A tryptophan in a loop marks one end of the site on this DUF6192 family protein from Streptomyces. Beside it runs a largely hydrophobic helix, flanked by basic residues on one side and acidic ones on the other.

Target: MTDVTDRIGNVTRQRYEQLVTQAKELIAQIARSQFALGDVALEIEPMRAVGGSMPNGTDDLFTVTESLQMFADDIGVERRTVEDWRYSANRWPEKRRKEGVSFTVHRILASVVDEDER

Starting minibinder, 63 residues: SEPEDEDADRAEWKRLLVRALTEFKRRYARLPAQADPDDPDDLREIIELEAIIDEFERLLREL

Every structure and binding effect here is computed by structure prediction, not measured.

That tryptophan is the target's W92, and interface residues numbered from 92 upward are all the target's. The binder's first helix carries positions 9 to 27, its second 52 to 59. Each step mutates the template, the best design so far.

## Step 1: W13->D

The predicted effect of W13->D is a far looser hold. W13 nestles among W92, K98, V101, H106 and L109, whereas the aspartate variant cannot be placed reliably. A small, charged side chain is probably a poor substitute in this largely nonpolar pocket.

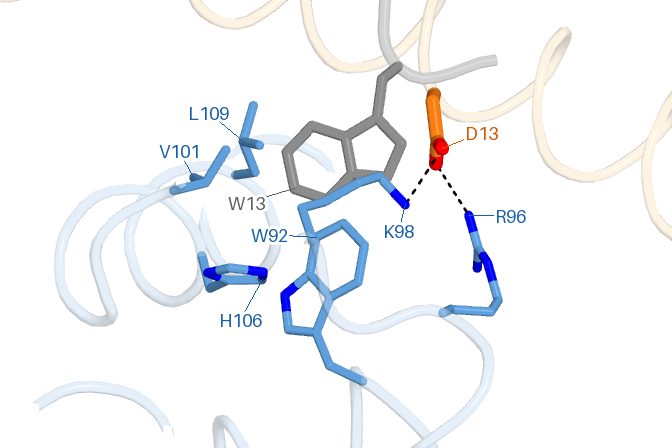
W13->D near target W92, V101 and L109, with the old side chain gray, the new one orange and target residues blue. Throughout, dashed lines are the polar contacts of just the one model drawn; the text counts only contacts that most of the models share.

## Step 2: E12->D/R19->K/R27->H/F56->A

What E12->D/R19->K/R27->H/F56->A does is sharply reduce predicted binding. The template's E12, R19 and R27 form salt bridges with R96, D116 and E115, respectively, and F56 covers V105, I108 and L109. With all these side chains shortened, no convincing complex emerges, and we cannot apportion the blame.

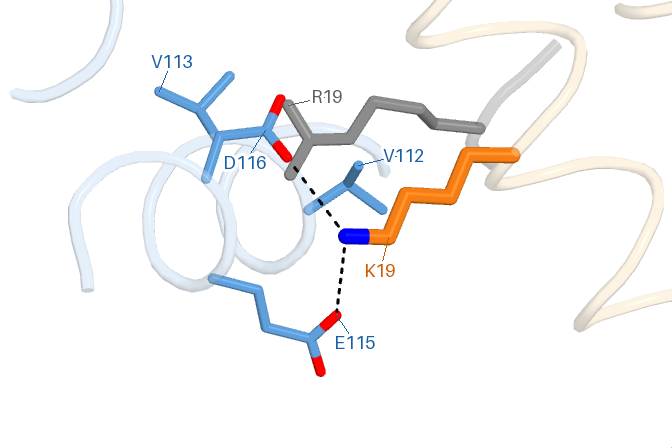
R19->K beside target V112, E115 and D116.

## Step 3: L17->W/A20->M

The L17->W/A20->M variant is predicted to be a much weaker binder. L17 lies against L109 and A20 against V112. The larger replacements may crowd the target helix, but the variant's placement is too uncertain to tell.

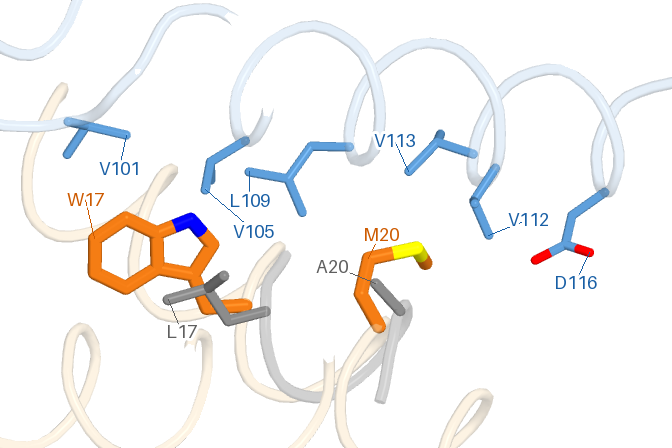
L17->W/A20->M near target L109 and V112.

## Step 4: D9->L

D9->L makes the binder bind better in the model. Aspartate's salt bridge with K98 gives way to leucine resting on R96 and K98, presumably along their aliphatic stems. Meanwhile L16 picks up L109 and A20 loses V112. This becomes the template.

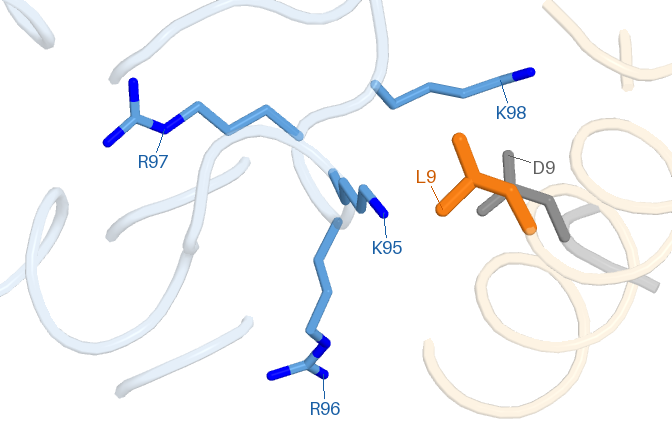
D9->L beside target R96 and K98.

## Step 5: W13->F

The W13->F form is expected to grip about as tightly as the template. Phenylalanine keeps tryptophan's packing partners and adds V105, and A20 regains V112. The template's hydrogen bond from W13 to the R96 backbone is lost, so aromatic packing seems to matter more than that bond. The template keeps W13.

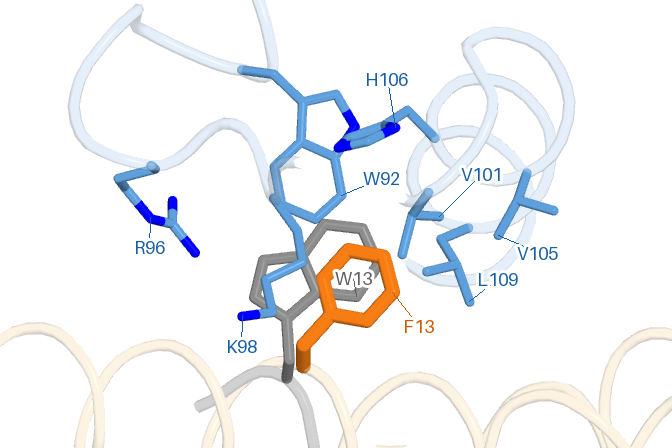
W13->F among target W92, V101, V105 and L109.

## Step 6: L9->T/E12->L/F24->M/F56->M

Next to the template, L9->T/E12->L/F24->M/F56->M is predicted to bind better. Oddly, the mutated positions all give up contacts. T9 leaves R96 and K98, L12 only grazes its former salt-bridge partner R96, M24 keeps I108 but not V112, and M56 keeps V105 and I108 but not L109.

Elsewhere, R19 gains V112, I52 meets T104, and E55 hydrogen-bonds to the S102 backbone, while the W13–R96 hydrogen bond and the L16–W92 and L59–V105 contacts go. The helices may be seating better overall, though no single mutation can be credited. All four are carried forward.

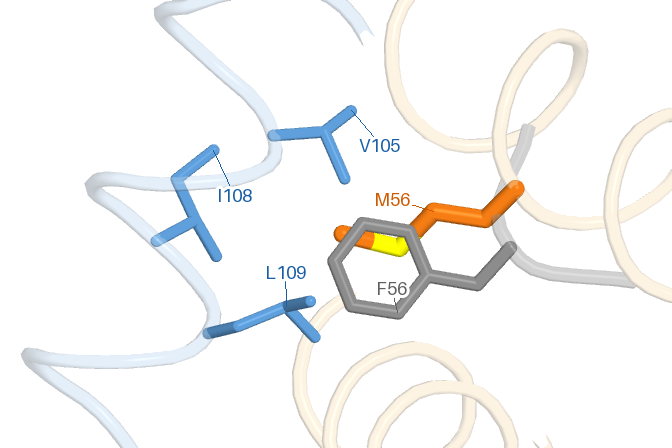
F56->M facing target V105, I108 and L109.

## Step 7: L12->Q/W13->Q/R19->M/L59->W

With L12->Q/W13->Q/R19->M/L59->W, the computed hold is far looser. Q12 has no lasting contact, and Q13 abandons the pocket, just brushing R96. The binder shifts, and W59 extends from V101 into much of W13's old territory. M19 touches V112 and D116 without a salt bridge, and R27 loses E115. Supplying tryptophan from the other helix does not rescue this combination.

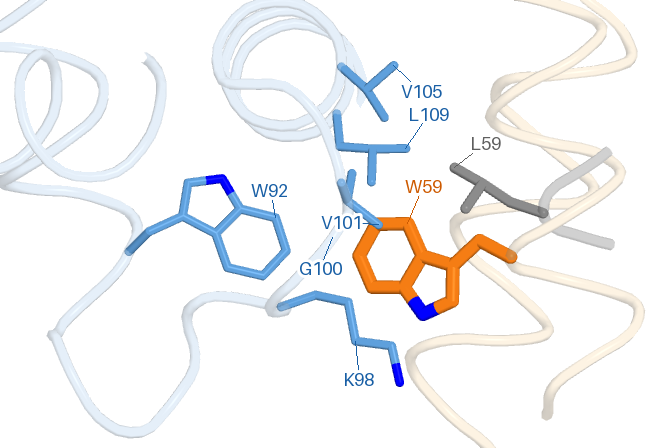
L59->W near target W92, K98, V101 and L109.

## Step 8: A20->G/M56->I

What A20->G/M56->I does is boost predicted binding. A20 only skims L109 and V112, and glycine skims L109 alone. I56 keeps V105 but releases I108, and L16 loses L109. These contacts do not explain the gain, although less bulk might let the helices settle more comfortably. Both mutations enter the template.

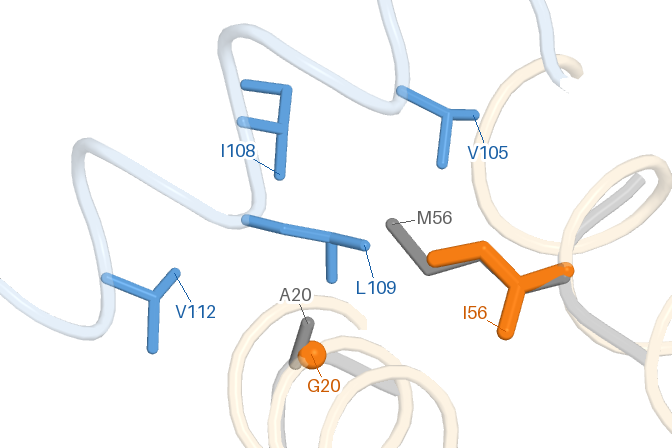
A20->G/M56->I facing target V105, I108, L109 and V112.

## Step 9: L16->V/R19->Y

The L16->V/R19->Y variant comes out as a much weaker binder in the prediction. V16 engages L109, V113 and R118 where leucine made only glancing contacts, and Y19 lies on V112 and V113. But both the R19–D116 and R27–E115 salt bridges disappear, and the added packing apparently cannot compensate.

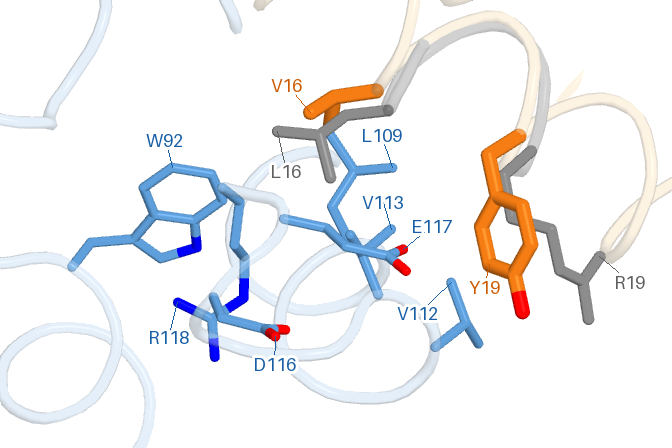
L16->V/R19->Y near target L109, V112, V113 and D116.

## Step 10: R19->Q/L59->K

R19->Q/L59->K makes modelled binding worse. Neutral Q19 gives up V112 and D116 for V113, and R27 again loses E115. K59 trades hydrophobic contact with V101 for a hydrogen bond to the G100 backbone. New contacts from R15 and L16 around E117 and R118 seem an inadequate exchange.

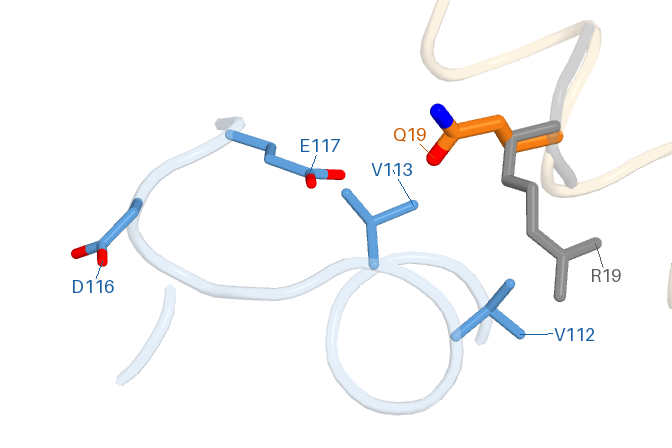
R19->Q near target V112, V113 and D116.

## Step 11: L17->V/R19->L/E55->G/L59->K

The L17->V/R19->L/E55->G/L59->K form is predicted to grip far less tightly. No dependable binding mode is found. The mutations remove the side chains that pair with D116 and hydrogen-bond to S102, put a charge where leucine meets V101, and trim position 17 near V105 and L109. Any of these could contribute.

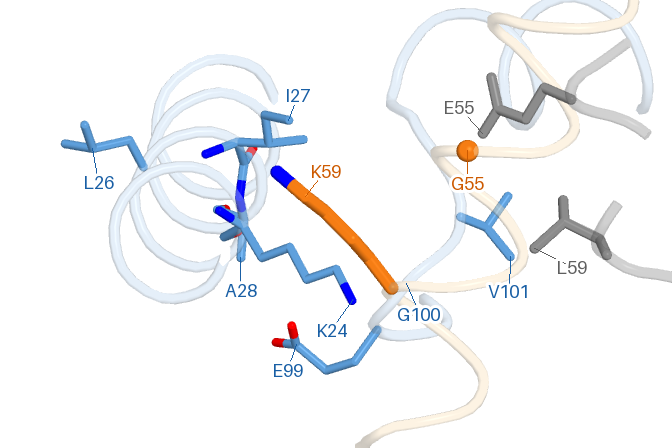
E55->G/L59->K, overlaid on the template's pose, with target E99, G100 and V101 among the residues drawn.

## Step 12: I52->F/E55->Q

Next to the template, I52->F/E55->Q is expected to bind far worse. F52 keeps isoleucine's partners, T104 and I108. Q55 still hydrogen-bonds to S102 but loses the backbone bond and the packing on S102 and V105. On the other helix, R19 leaves V112 and D116, suggesting that the disturbance spreads across the interface.

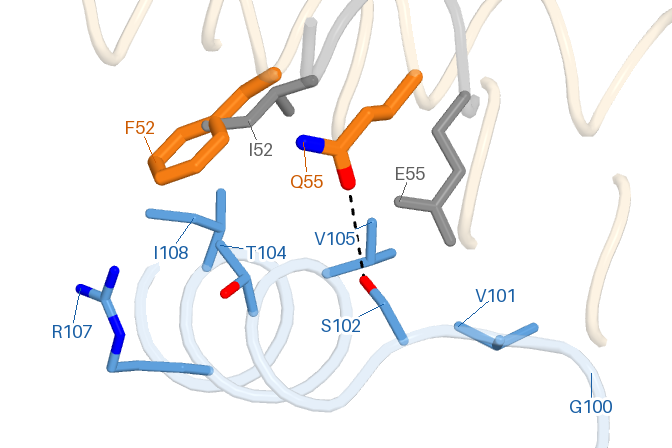
I52->F/E55->Q near target S102, T104, V105 and I108.

## Step 13: L17->Q

The computed effect of L17->Q is a much looser hold. Leucine lightly touches V105 and L109, and glutamine lightly touches V101 and L109, which hardly accounts for so large a loss. Perhaps a polar amide is costly beside this hydrophobic patch, or leucine supports the binder's own fold.

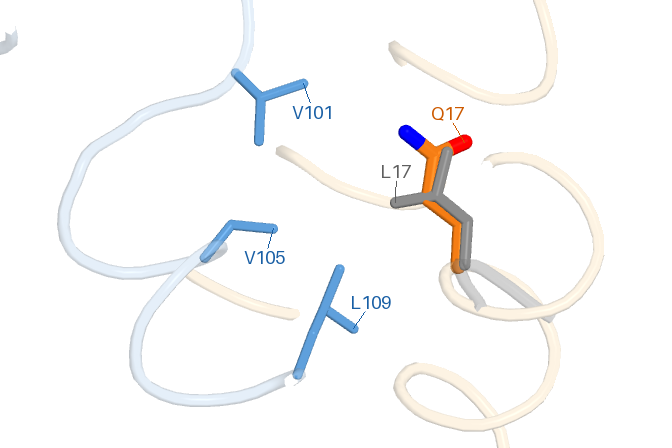
L17->Q beside target V101, V105 and L109.

## Step 14: W13->H/E23->Y

What W13->H/E23->Y does is greatly reduce predicted binding. The model cannot settle on a complex. E23 rests on V112 close to the like-charged E115, so tyrosine might relieve some repulsion, but the smaller, more polar histidine probably fills the W13 pocket poorly. Their effects cannot be separated.

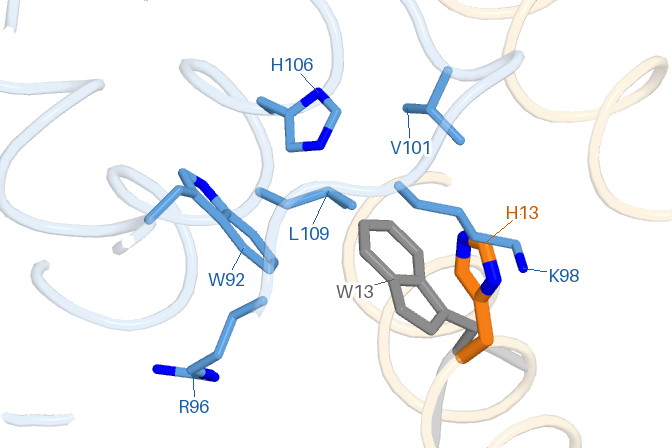
W13->H, overlaid on the template's pose, among target W92, V101, H106 and L109.

## Step 15: E55->G

The E55->G variant is a weaker binder by prediction. Glutamate hydrogen-bonds to S102, including its backbone, and leans on S102 and V105. Glycine offers none of this and may also loosen the helix. A new L17–L109 contact does not make up the difference.

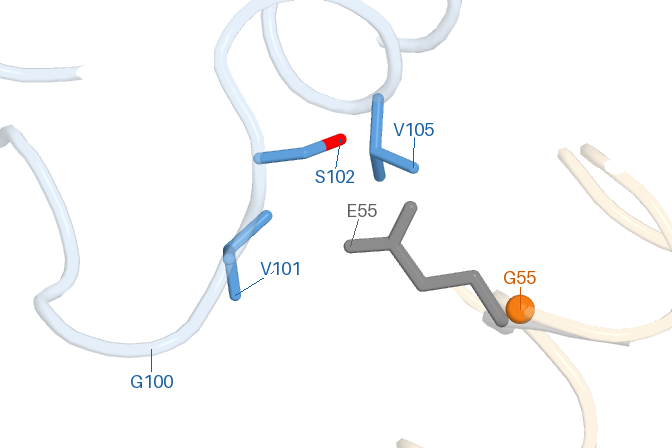
E55->G near target S102 and V105.

## Step 16: G20->P/E55->M

G20->P/E55->M makes the binder bind far worse in the model, with no trustworthy pose. Proline is likely to distort the first helix where it passes L109, and methionine cannot reproduce glutamate's hydrogen bonds to S102.

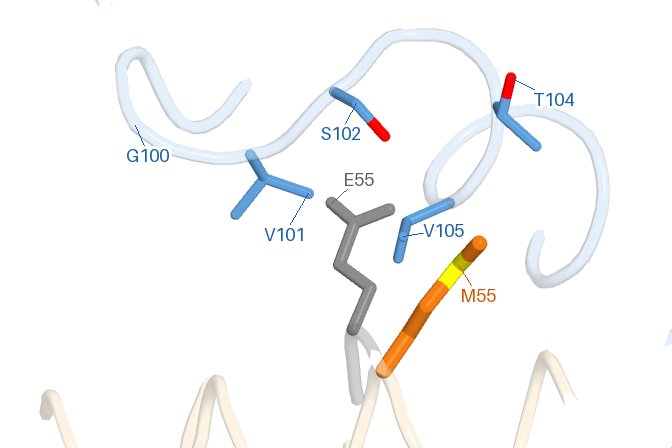
E55->M near target S102, T104 and V105.

## Step 17: R19->M/E23->Q/E55->Q/I56->V

The R19->M/E23->Q/E55->Q/I56->V form has a much weaker predicted grip. Q23 keeps V112 while shedding the charge near E115, and V56 keeps V105. However, M19 loses V112 and D116, merely brushing V113, and Q55 touches V105 without bonding to S102. Losing these polar anchors plausibly outweighs any relief of repulsion.

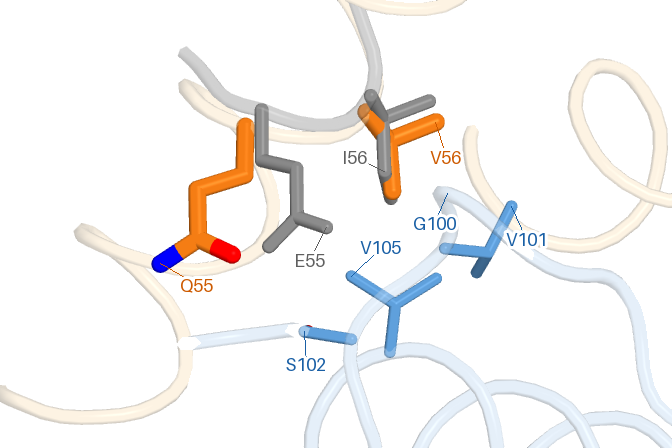
E55->Q/I56->V near target S102 and V105.

## What the target wants

The best design is the step 8 template, carrying D9->T/E12->L/A20->G/F24->M/F56->I relative to the start. It is predicted to bind far better than the starting design, with a confidently modelled interface.

Final sequence: SEPEDEDATRALWKRLLVRGLTEMKRRYARLPAQADPDDPDDLREIIELEAIIDEIERLLREL

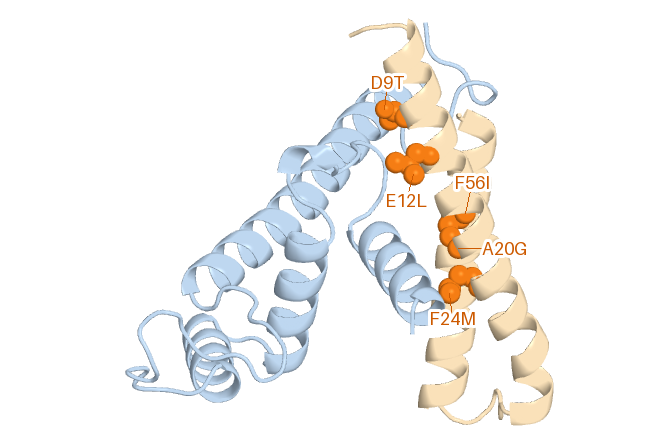
The final complex, with the target pale blue, the binder pale orange and side chains that differ from the start as orange spheres.

The predictions favor an aromatic residue, tryptophan or phenylalanine, at binder position 13, in the pocket lined by W92, K98, V101, H106 and L109. They favor leucine at 17 despite its light contacts, and glutamate at 55 to hydrogen-bond with S102. Arginines at 19 and 27 complement D116 and E115, although neither is mutated alone. The starting salt bridges to R96 and K98 appear dispensable.

Along the target helix, the best-predicted design uses moderate aliphatic side chains: M24 and I52 on I108, I56 on V105, and L59 on the neighboring V101, with glycine at 20. The predictions argue against aspartate at 13, glutamine at 17 and glycine at 55. On weaker evidence from combined mutations, they also discourage other polar residues at 13, bulk or proline at 20, and giving up R19 for extra packing.